# A nanobody on the helix and loops of the tail terminator

The patch of tail terminator protein that this nanobody covered was one face of a helix near the N-terminus, together with the proline-rich loop region that follows it. A computed score for the interface lies behind every binding effect described here, and the structures were also modelled rather than measured.

Target sequence: MKPPDLHTLVAHHLAELLGVPVVSTRPEGETAPSKFVRIISTGGAGRYGRVFQGIQLTISSYAGSAATARDLAMQVDEAMNGLPVSPLPVSKVTGNTPSDDPDPQTDQARYSATYQLTTLIS

Starting nanobody: QVQLQESGGGLVQAGGSLRLSCAASGQTSSIKDMGWFRQAPGKEREFVALISWDIGTTYYADSVQGRFTISRDNAETTVYLQMNSLKPEDTAVYYCAASDAYLGRDGSWINYWGQGTQVTVSS

Folding the sequences together gives this model.
């Protein structure tokens, strides 16, 4: 039995909980949402011992204004810190406070944070 | 460039069953979620069911919970909607939908739509 991909589980969890699209690639085009979360795997400790895996996710919250992006980022932060008591197989989460991080290519308002997650490998 | 083709719609008596199929073709590797929406005459298109392609997690609208089952074919980019205990209020055009984003139960951003298949439930 293979463990589930934690990136995918977290992405789906955030989409369900927050009701916004969660993407790896920034949406483009006329119908692209103005409010969404981007999630990227940016490394992590990898396997730790024989039973733990560490993964790092960088999460950016986009919205139509800096204030709205911050509000979304705070909801993401609450959801991420709630993962250990959620149904997902995450035992520990640490991360930094979301910070103002406008997208330099599009000028879209954006707040970002990086989270380290630990899961139990069966 | 993803194309979605529905099949399986039709006329059925109340209490009956239908199974809808949706085949995806083209650049399907980008798809994260697939699902079904429906639109009854004079109403807005509404969410019916969604499945996460990578992990198989399913979501349903409250109105169909327990009666409809969404599933996927592991070997093909095809989703199915098994509709049981059909009611006249299930009458609608059913649309296959796919997204390059992970979506909650609301399906807030759909990149690709099928052309729709009519489901008519008579009493």
């Amino acid at each position: 039995m293979k463990p589930p991909d934690l990136h995918t589980l977290v992405a789906h969890h955030l989409a369900e909980l927050l009701g916004v699209p969660v993407v790896s690639t920034r949406p483009e085009g006329e119908t692209a949402p103005s409010k969404f979360v981007r999630i990227i795997s940016t490394g992590g400790a990898g396997r730790y011992g024989r039973v733990f895996q560490g993964i790092q996710l960088t999460i950016s919250s986009y919205a139509g204004s800096a204030a709205t992006a911050r509000d979304l980022a705070m909801q993401v932060d609450e959801a991420m810190n709630g993962l250990p008591v959620s149904p997902l197989p995450v035992s520990k989460v640490t991360g930094n406070t979301p910070s103002d991080d406008p997208d330099p290519q599009t000028d879209q308002a954006r707040y970002s944070a990086t989270y380290q997650l630990t899961t139990l490998i069966s | 460039q993803v194309q979605l083709q529905e099949s399986g719609g039709g006329l059925v008596q109340a209490g009956g069953s239908l199974r809808l199929s949706c085949a995806a073709s083209g650049q399907t590797s980008s798809i994260k979620d697939m699902g079904w929406f429906r639109q009854a005459p004079g109403k807005e298109r509404e969410f019916v069911a969604l499945i996460s392609w990578d992990i198989g997690t399913t979501y349903y609208a409250d109105s169909v919970q327990g009666r409809f089952t969404i599933s996927r074919d592991n070997a093909e980019t095809t989703v199915y909607l098994q509709m049981n205990s059909l009611k006249p209020e299930d009458t609608a055009v059913y649309y296959c939908a796919a997204s390059d984003a992970y979506l909650g139960r609301d399906g807030s951003w759909i990149n690709y739509w099928g052309q729709g298949t009519q489901v008519t439930v008579s009493s």

Residues are numbered sequentially along each chain, without an antibody numbering scheme. In the starting model, the nanobody's CDR2 loop lay on the helix: I55 against target T8 and L9, T57 against target H12, and Y59 hydrogen-bonded to target H12 and E16. In CDR3, A101, L103 and W109 gathered around target P21, while Y102 spanned helix and loop.

Each mutant was made from the current lead, the best design up to that point, and compared with it. All mutations were in the nanobody.

## Where CDR3 meets helix and loop

Y102S was predicted to leave binding about the same. The tyrosine had rested on target T8, A11 and V22, with a backbone-to-backbone hydrogen bond to V22. Serine kept that bond and touched target A11 and H12. Meanwhile, nanobody R105 gained hydrogen bonds to the backbone of target E16 and L17 and a contact with G19, which may have offset the missing ring. The starting design remained the current lead.

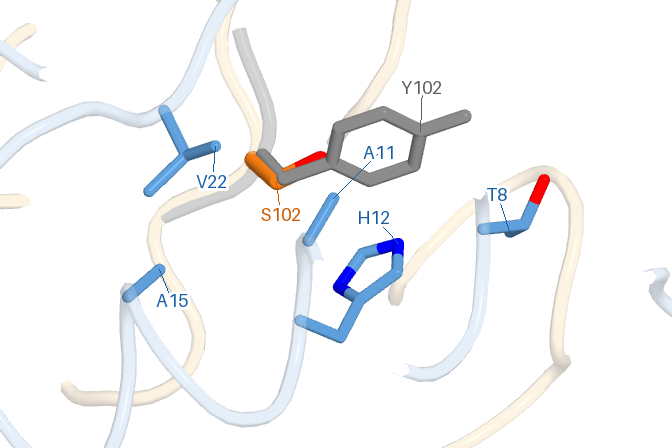
Y102S beside target T8, A11, H12 and V22, with the old side chain in gray, the new one in orange and target residues in blue. In every panel, a dashed line is a polar contact in that particular model; the description keeps to bonds found in a majority of the models.

Y102L, at the same position, was expected to hurt binding. No reliable binding pose emerged, so the fate of the contacts with target T8, A11 and V22 was unknown. Since the smaller serine had been tolerated, loss of the ring alone seemed an unlikely explanation. Leucine's branched shape may have fitted poorly, and it was not kept.

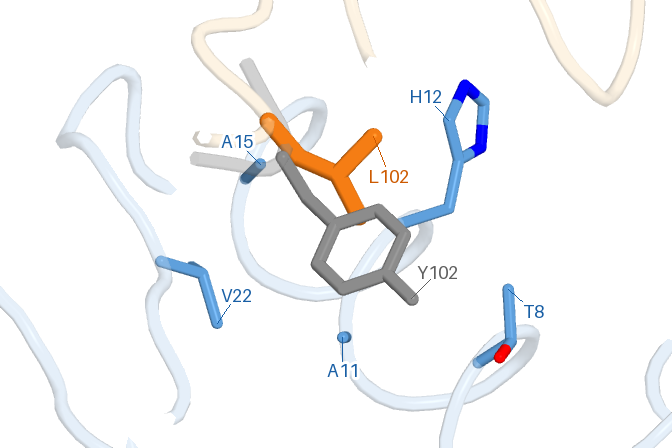
Y102L with target T8, A11, H12 and V22.

The mutant combining Y59H and Y102G was predicted to bind much more weakly and was discarded. Its placement on the target was uncertain. Histidine is shorter than tyrosine and might not have reached target H12 and E16, while glycine could have loosened the backbone that paired with target V22. The two effects could not be separated.

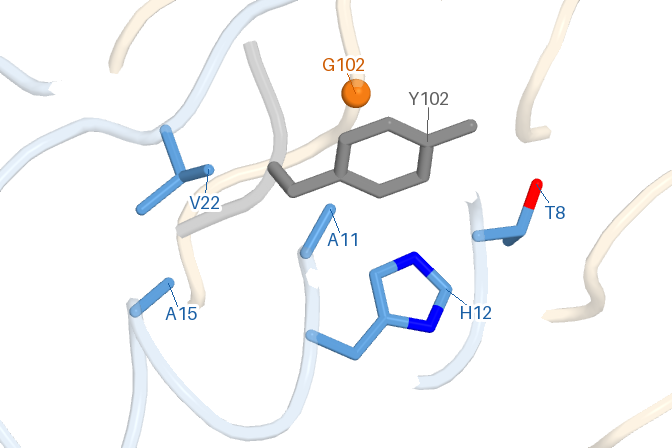
Y102G near target T8, A11, H12 and V22.

Together, T57N and L103F were predicted to weaken binding. Nanobody T57 had leaned on target H12 and L103 on target P21, so this pair altered both halves of the interface. A more polar amide or a bulkier ring could have disturbed the fit, but the modelled complex was too uncertain to say. Neither mutation went forward.

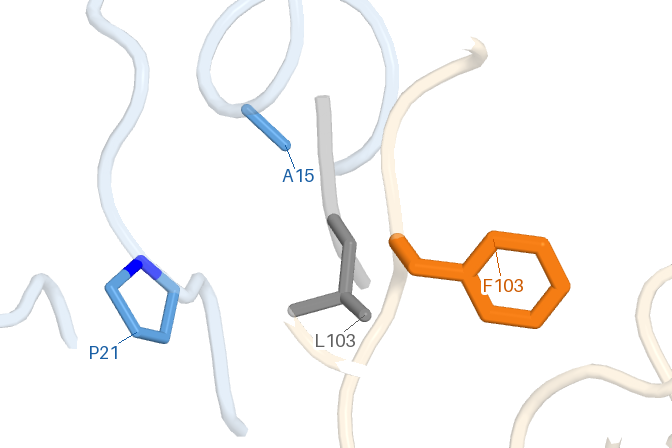
L103F next to target A15 and P21.

## Along the helix face

I55F made little difference to predicted binding, although the nanobody shifted on the target. Isoleucine had contacted target T8 and L9, whereas phenylalanine met target D5. Nanobody T57 left target H12, and Y59 lost its hydrogen bonds to target H12 and E16. In exchange, target H12 gained a hydrogen bond from nanobody D33 and a contact from L50, and nanobody Y59 settled against target L9. The two arrangements apparently balanced out, and the current lead stayed.

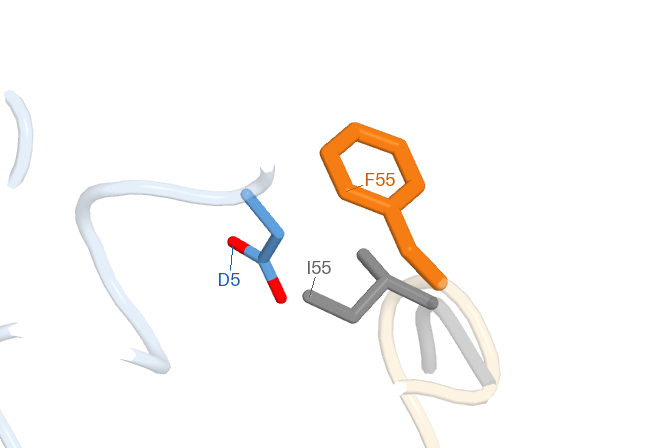
I55F and target D5, with the old nanobody laid onto the new pose.

Pairing D33N with I55G was expected to hurt, and the pair was dropped. D33, in CDR1, had made no lasting contact with the target, while I55 had covered target T8 and L9. Removing that hydrophobic side chain was a plausible cost, but there was no trustworthy pose to check, and D33N could have contributed.

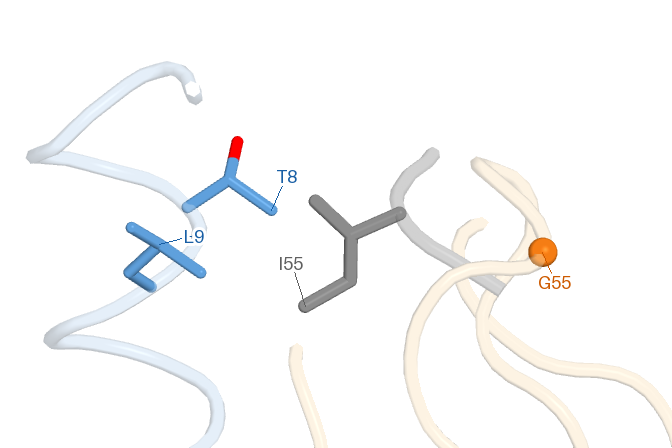
I55G near target T8 and L9, with the mutant laid onto the earlier design's pose.

With G104D, the nanobody was predicted to bind more weakly. This CDR3 glycine had only grazed target A15 and E16, and the mutant could not be placed with confidence. Aspartate may have crowded the helix, repelled the negatively charged target E16, or strained a turn that suited glycine. The glycine stayed.

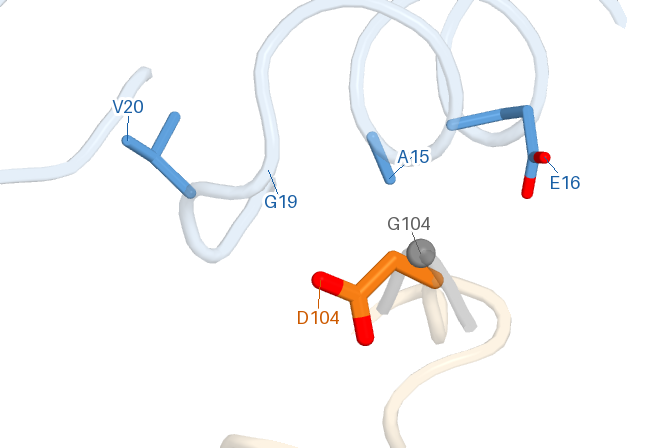
G104D alongside target A15, E16, G19 and V20.

D54E and R105K together were predicted to strengthen binding, and this mutant became the current lead. D54 had only brushed target T8. Glutamate, longer by one carbon, lay against that threonine and hydrogen-bonded to it, and nanobody Y102 added a contact with target H12. Neither arginine nor lysine at position 105 engaged the target steadily. The extra reach at position 54 was therefore the more visible explanation, though neither mutation was tested alone.

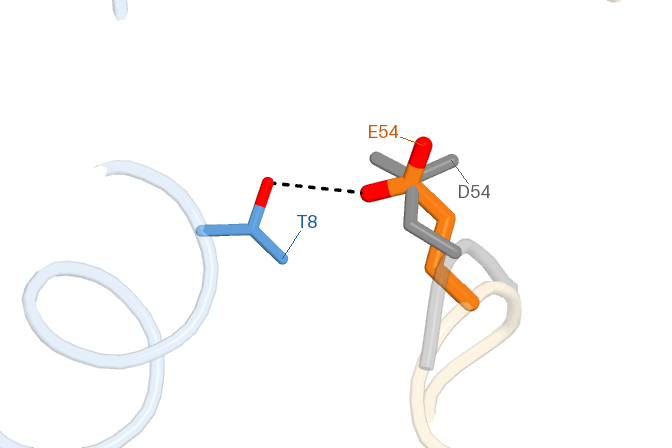
D54E beside target T8.

D33A was expected to help as a single mutation and was carried forward with E54 and K105. Neither aspartate nor alanine held a steady contact with the target, so the contacts did not explain the gain. One possibility is that alanine avoided the cost of partly shielding a charge from water near the interface.

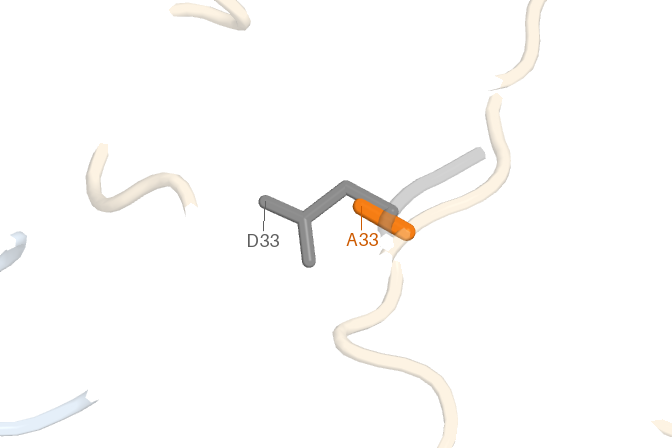
D33A, with no target residue close enough to be drawn.

## CDR3 and the proline-rich loop

The combination of E54T and W109V was predicted to weaken binding greatly, leaving the current lead in place. E54 had lain against target T8, and W109 had spread over target P21, P27 and P33. Proline rings stack well on aromatic surfaces, and valine could hardly cover the same area. That remained an inference, because the mutant had no dependable pose and position 54 had been shortened too.

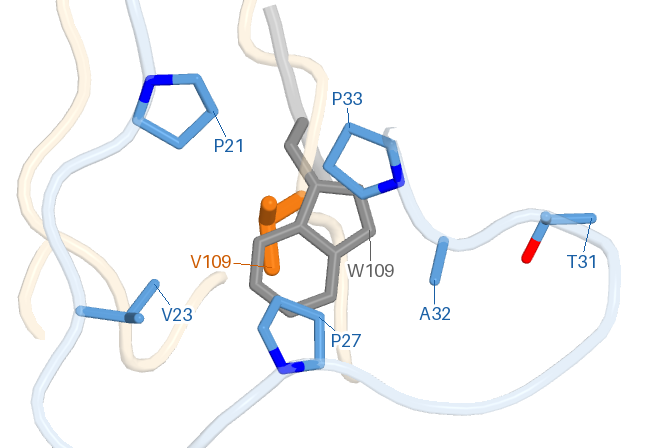
W109V among target P21, P27, T31, A32 and P33.

Predicted binding was essentially unchanged by D106N, which was not adopted. Neither side chain made a persistent contact with the target, suggesting that this charge mattered little. Elsewhere, nanobody I55 lost touch with target L9 at no evident cost.

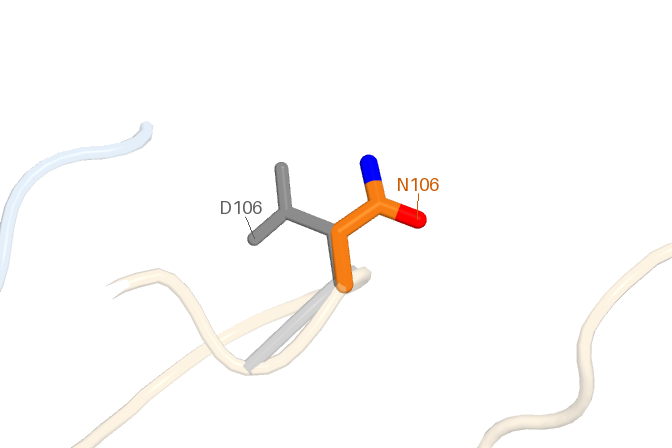
D106N, with no target residue near enough to appear.

The A101S mutant was predicted to bind more weakly. Alanine had sat against target P21, whereas serine only skimmed P21, V22 and V23. This nonpolar stretch probably suited a methyl group better than a hydroxyl, which needs a hydrogen-bonding partner when it leaves water. Alanine was retained.

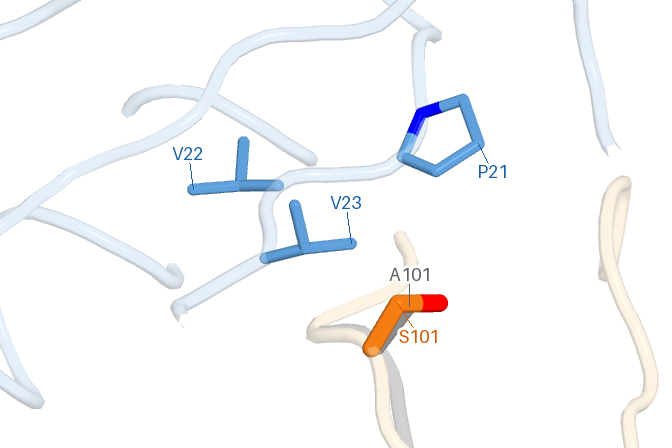
A101S facing target P21, V22 and V23.

Introducing Y59W with Y102V was expected to hurt. Tryptophan still touched target E16 but lacked tyrosine's hydrogen bonds to H12 and E16. Valine kept the backbone bond to target V22 and contacts with A11 and H12, but no longer packed against T8 or V22.

Target H12 gained a hydrogen bond from nanobody S52 and a contact from E54, while nanobody I55 and T57 lost their helix contacts. The losses seemingly outweighed the gains, though neither mutation could be singled out. Both tyrosines stayed.

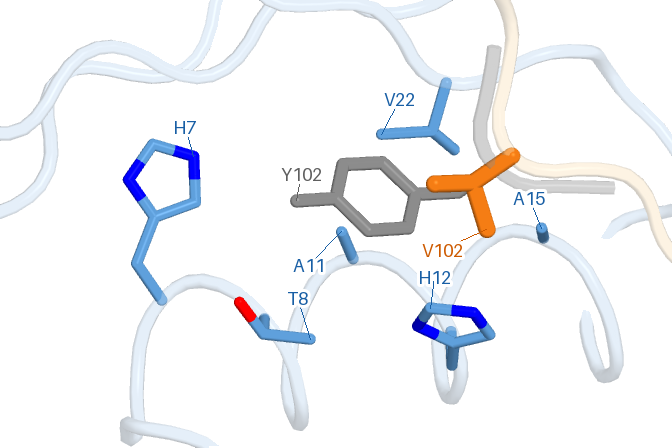
Y102V with target T8, A11, H12 and V22.

With S108V, the nanobody was predicted to bind more tightly, making this mutant the current lead. Serine had been in marginal contact with target P21, and valine had no stable target contact, so direct interactions gave no explanation. Valine's restricted backbone preferences might have steadied CDR3 next to W109.

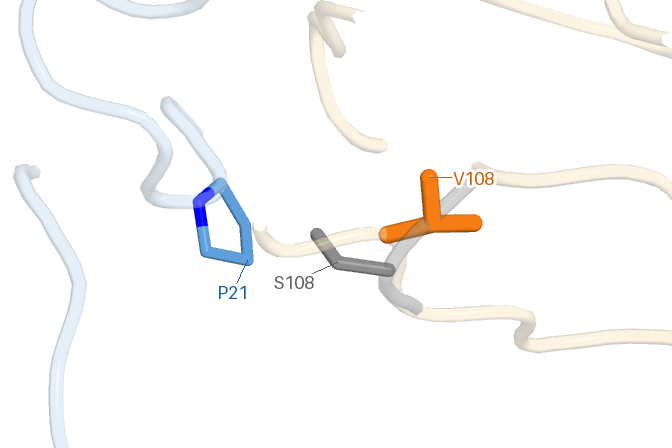
S108V near target P21.

Y102T combined with G107R was expected to hurt binding severely and was not kept. Threonine preserved the backbone bond to target V22 and touched A11 and H12, but lost tyrosine's packing against T8 and V22. G107 had lightly touched target G19, V20 and P21, while arginine found no steady partner.

In CDR2, I55 lost target T8, T57 lost target H12, and Y59 lost its hydrogen bond to that histidine. A reshaped CDR3 may have loosened the hold on the helix, through either mutation or both.

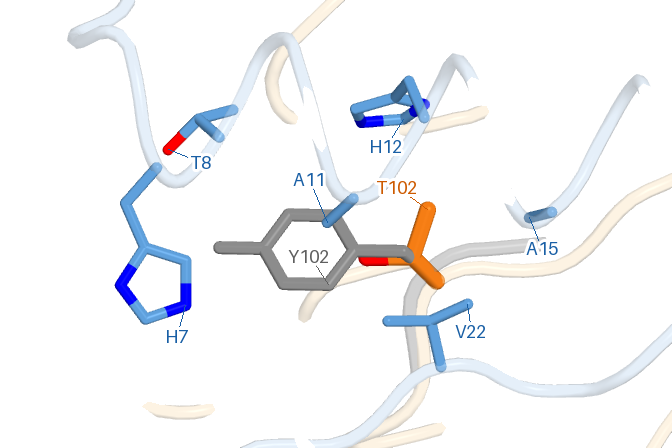
Y102T beside target T8, A11, H12 and V22.

## The whole interface

The best design carried D33A, D54E, R105K and S108V, and was predicted to bind far more tightly than the starting nanobody.

Final sequence: QVQLQESGGGLVQAGGSLRLSCAASGQTSSIKAMGWFRQAPGKEREFVALISWEIGTTYYADSVQGRFTISRDNAETTVYLQMNSLKPEDTAVYYCAASDAYLGKDGVWINYWGQGTQVTVSS

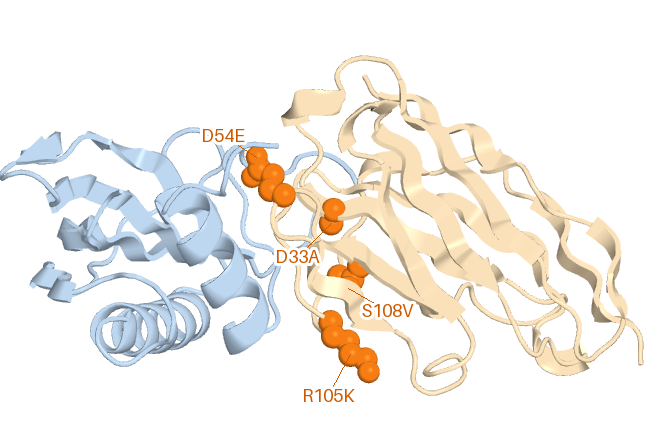
The final complex, with the target in pale blue, the nanobody in pale orange and side chains that differ from the start as orange spheres.

This interface was modelled with confidence. On the helix, the predictions favored a mixed polar and hydrophobic CDR2. Nanobody E54 was long enough to hydrogen-bond to target T8, the nonpolar I55 covered target P4, T8, L9 and H12, and Y59 hydrogen-bonded to target H12 and E16. The small nanobody residues S52 and T57 also met target H12, and framework N74 touched target M1.

On the loop, the favored design surrounded target P21 with nonpolar side chains: a small A101, an aliphatic L103 and a broad aromatic W109. The tryptophan also reached target P27, A32 and P33 and hydrogen-bonded to the backbone of T31. Nanobody Y102 joined the two halves and paired with the backbone of target V22, with serine the only replacement seen to hold its own. Away from direct contact, the predictions preferred alanine at nanobody position 33 and valine at 108.

The predictions argued against serine at nanobody position 101, leucine at 102 and aspartate at 104. With less certainty, since the evidence came from paired mutations, they also discouraged replacing Y59, shrinking I55 or W109, and putting a large charged residue in place of G107.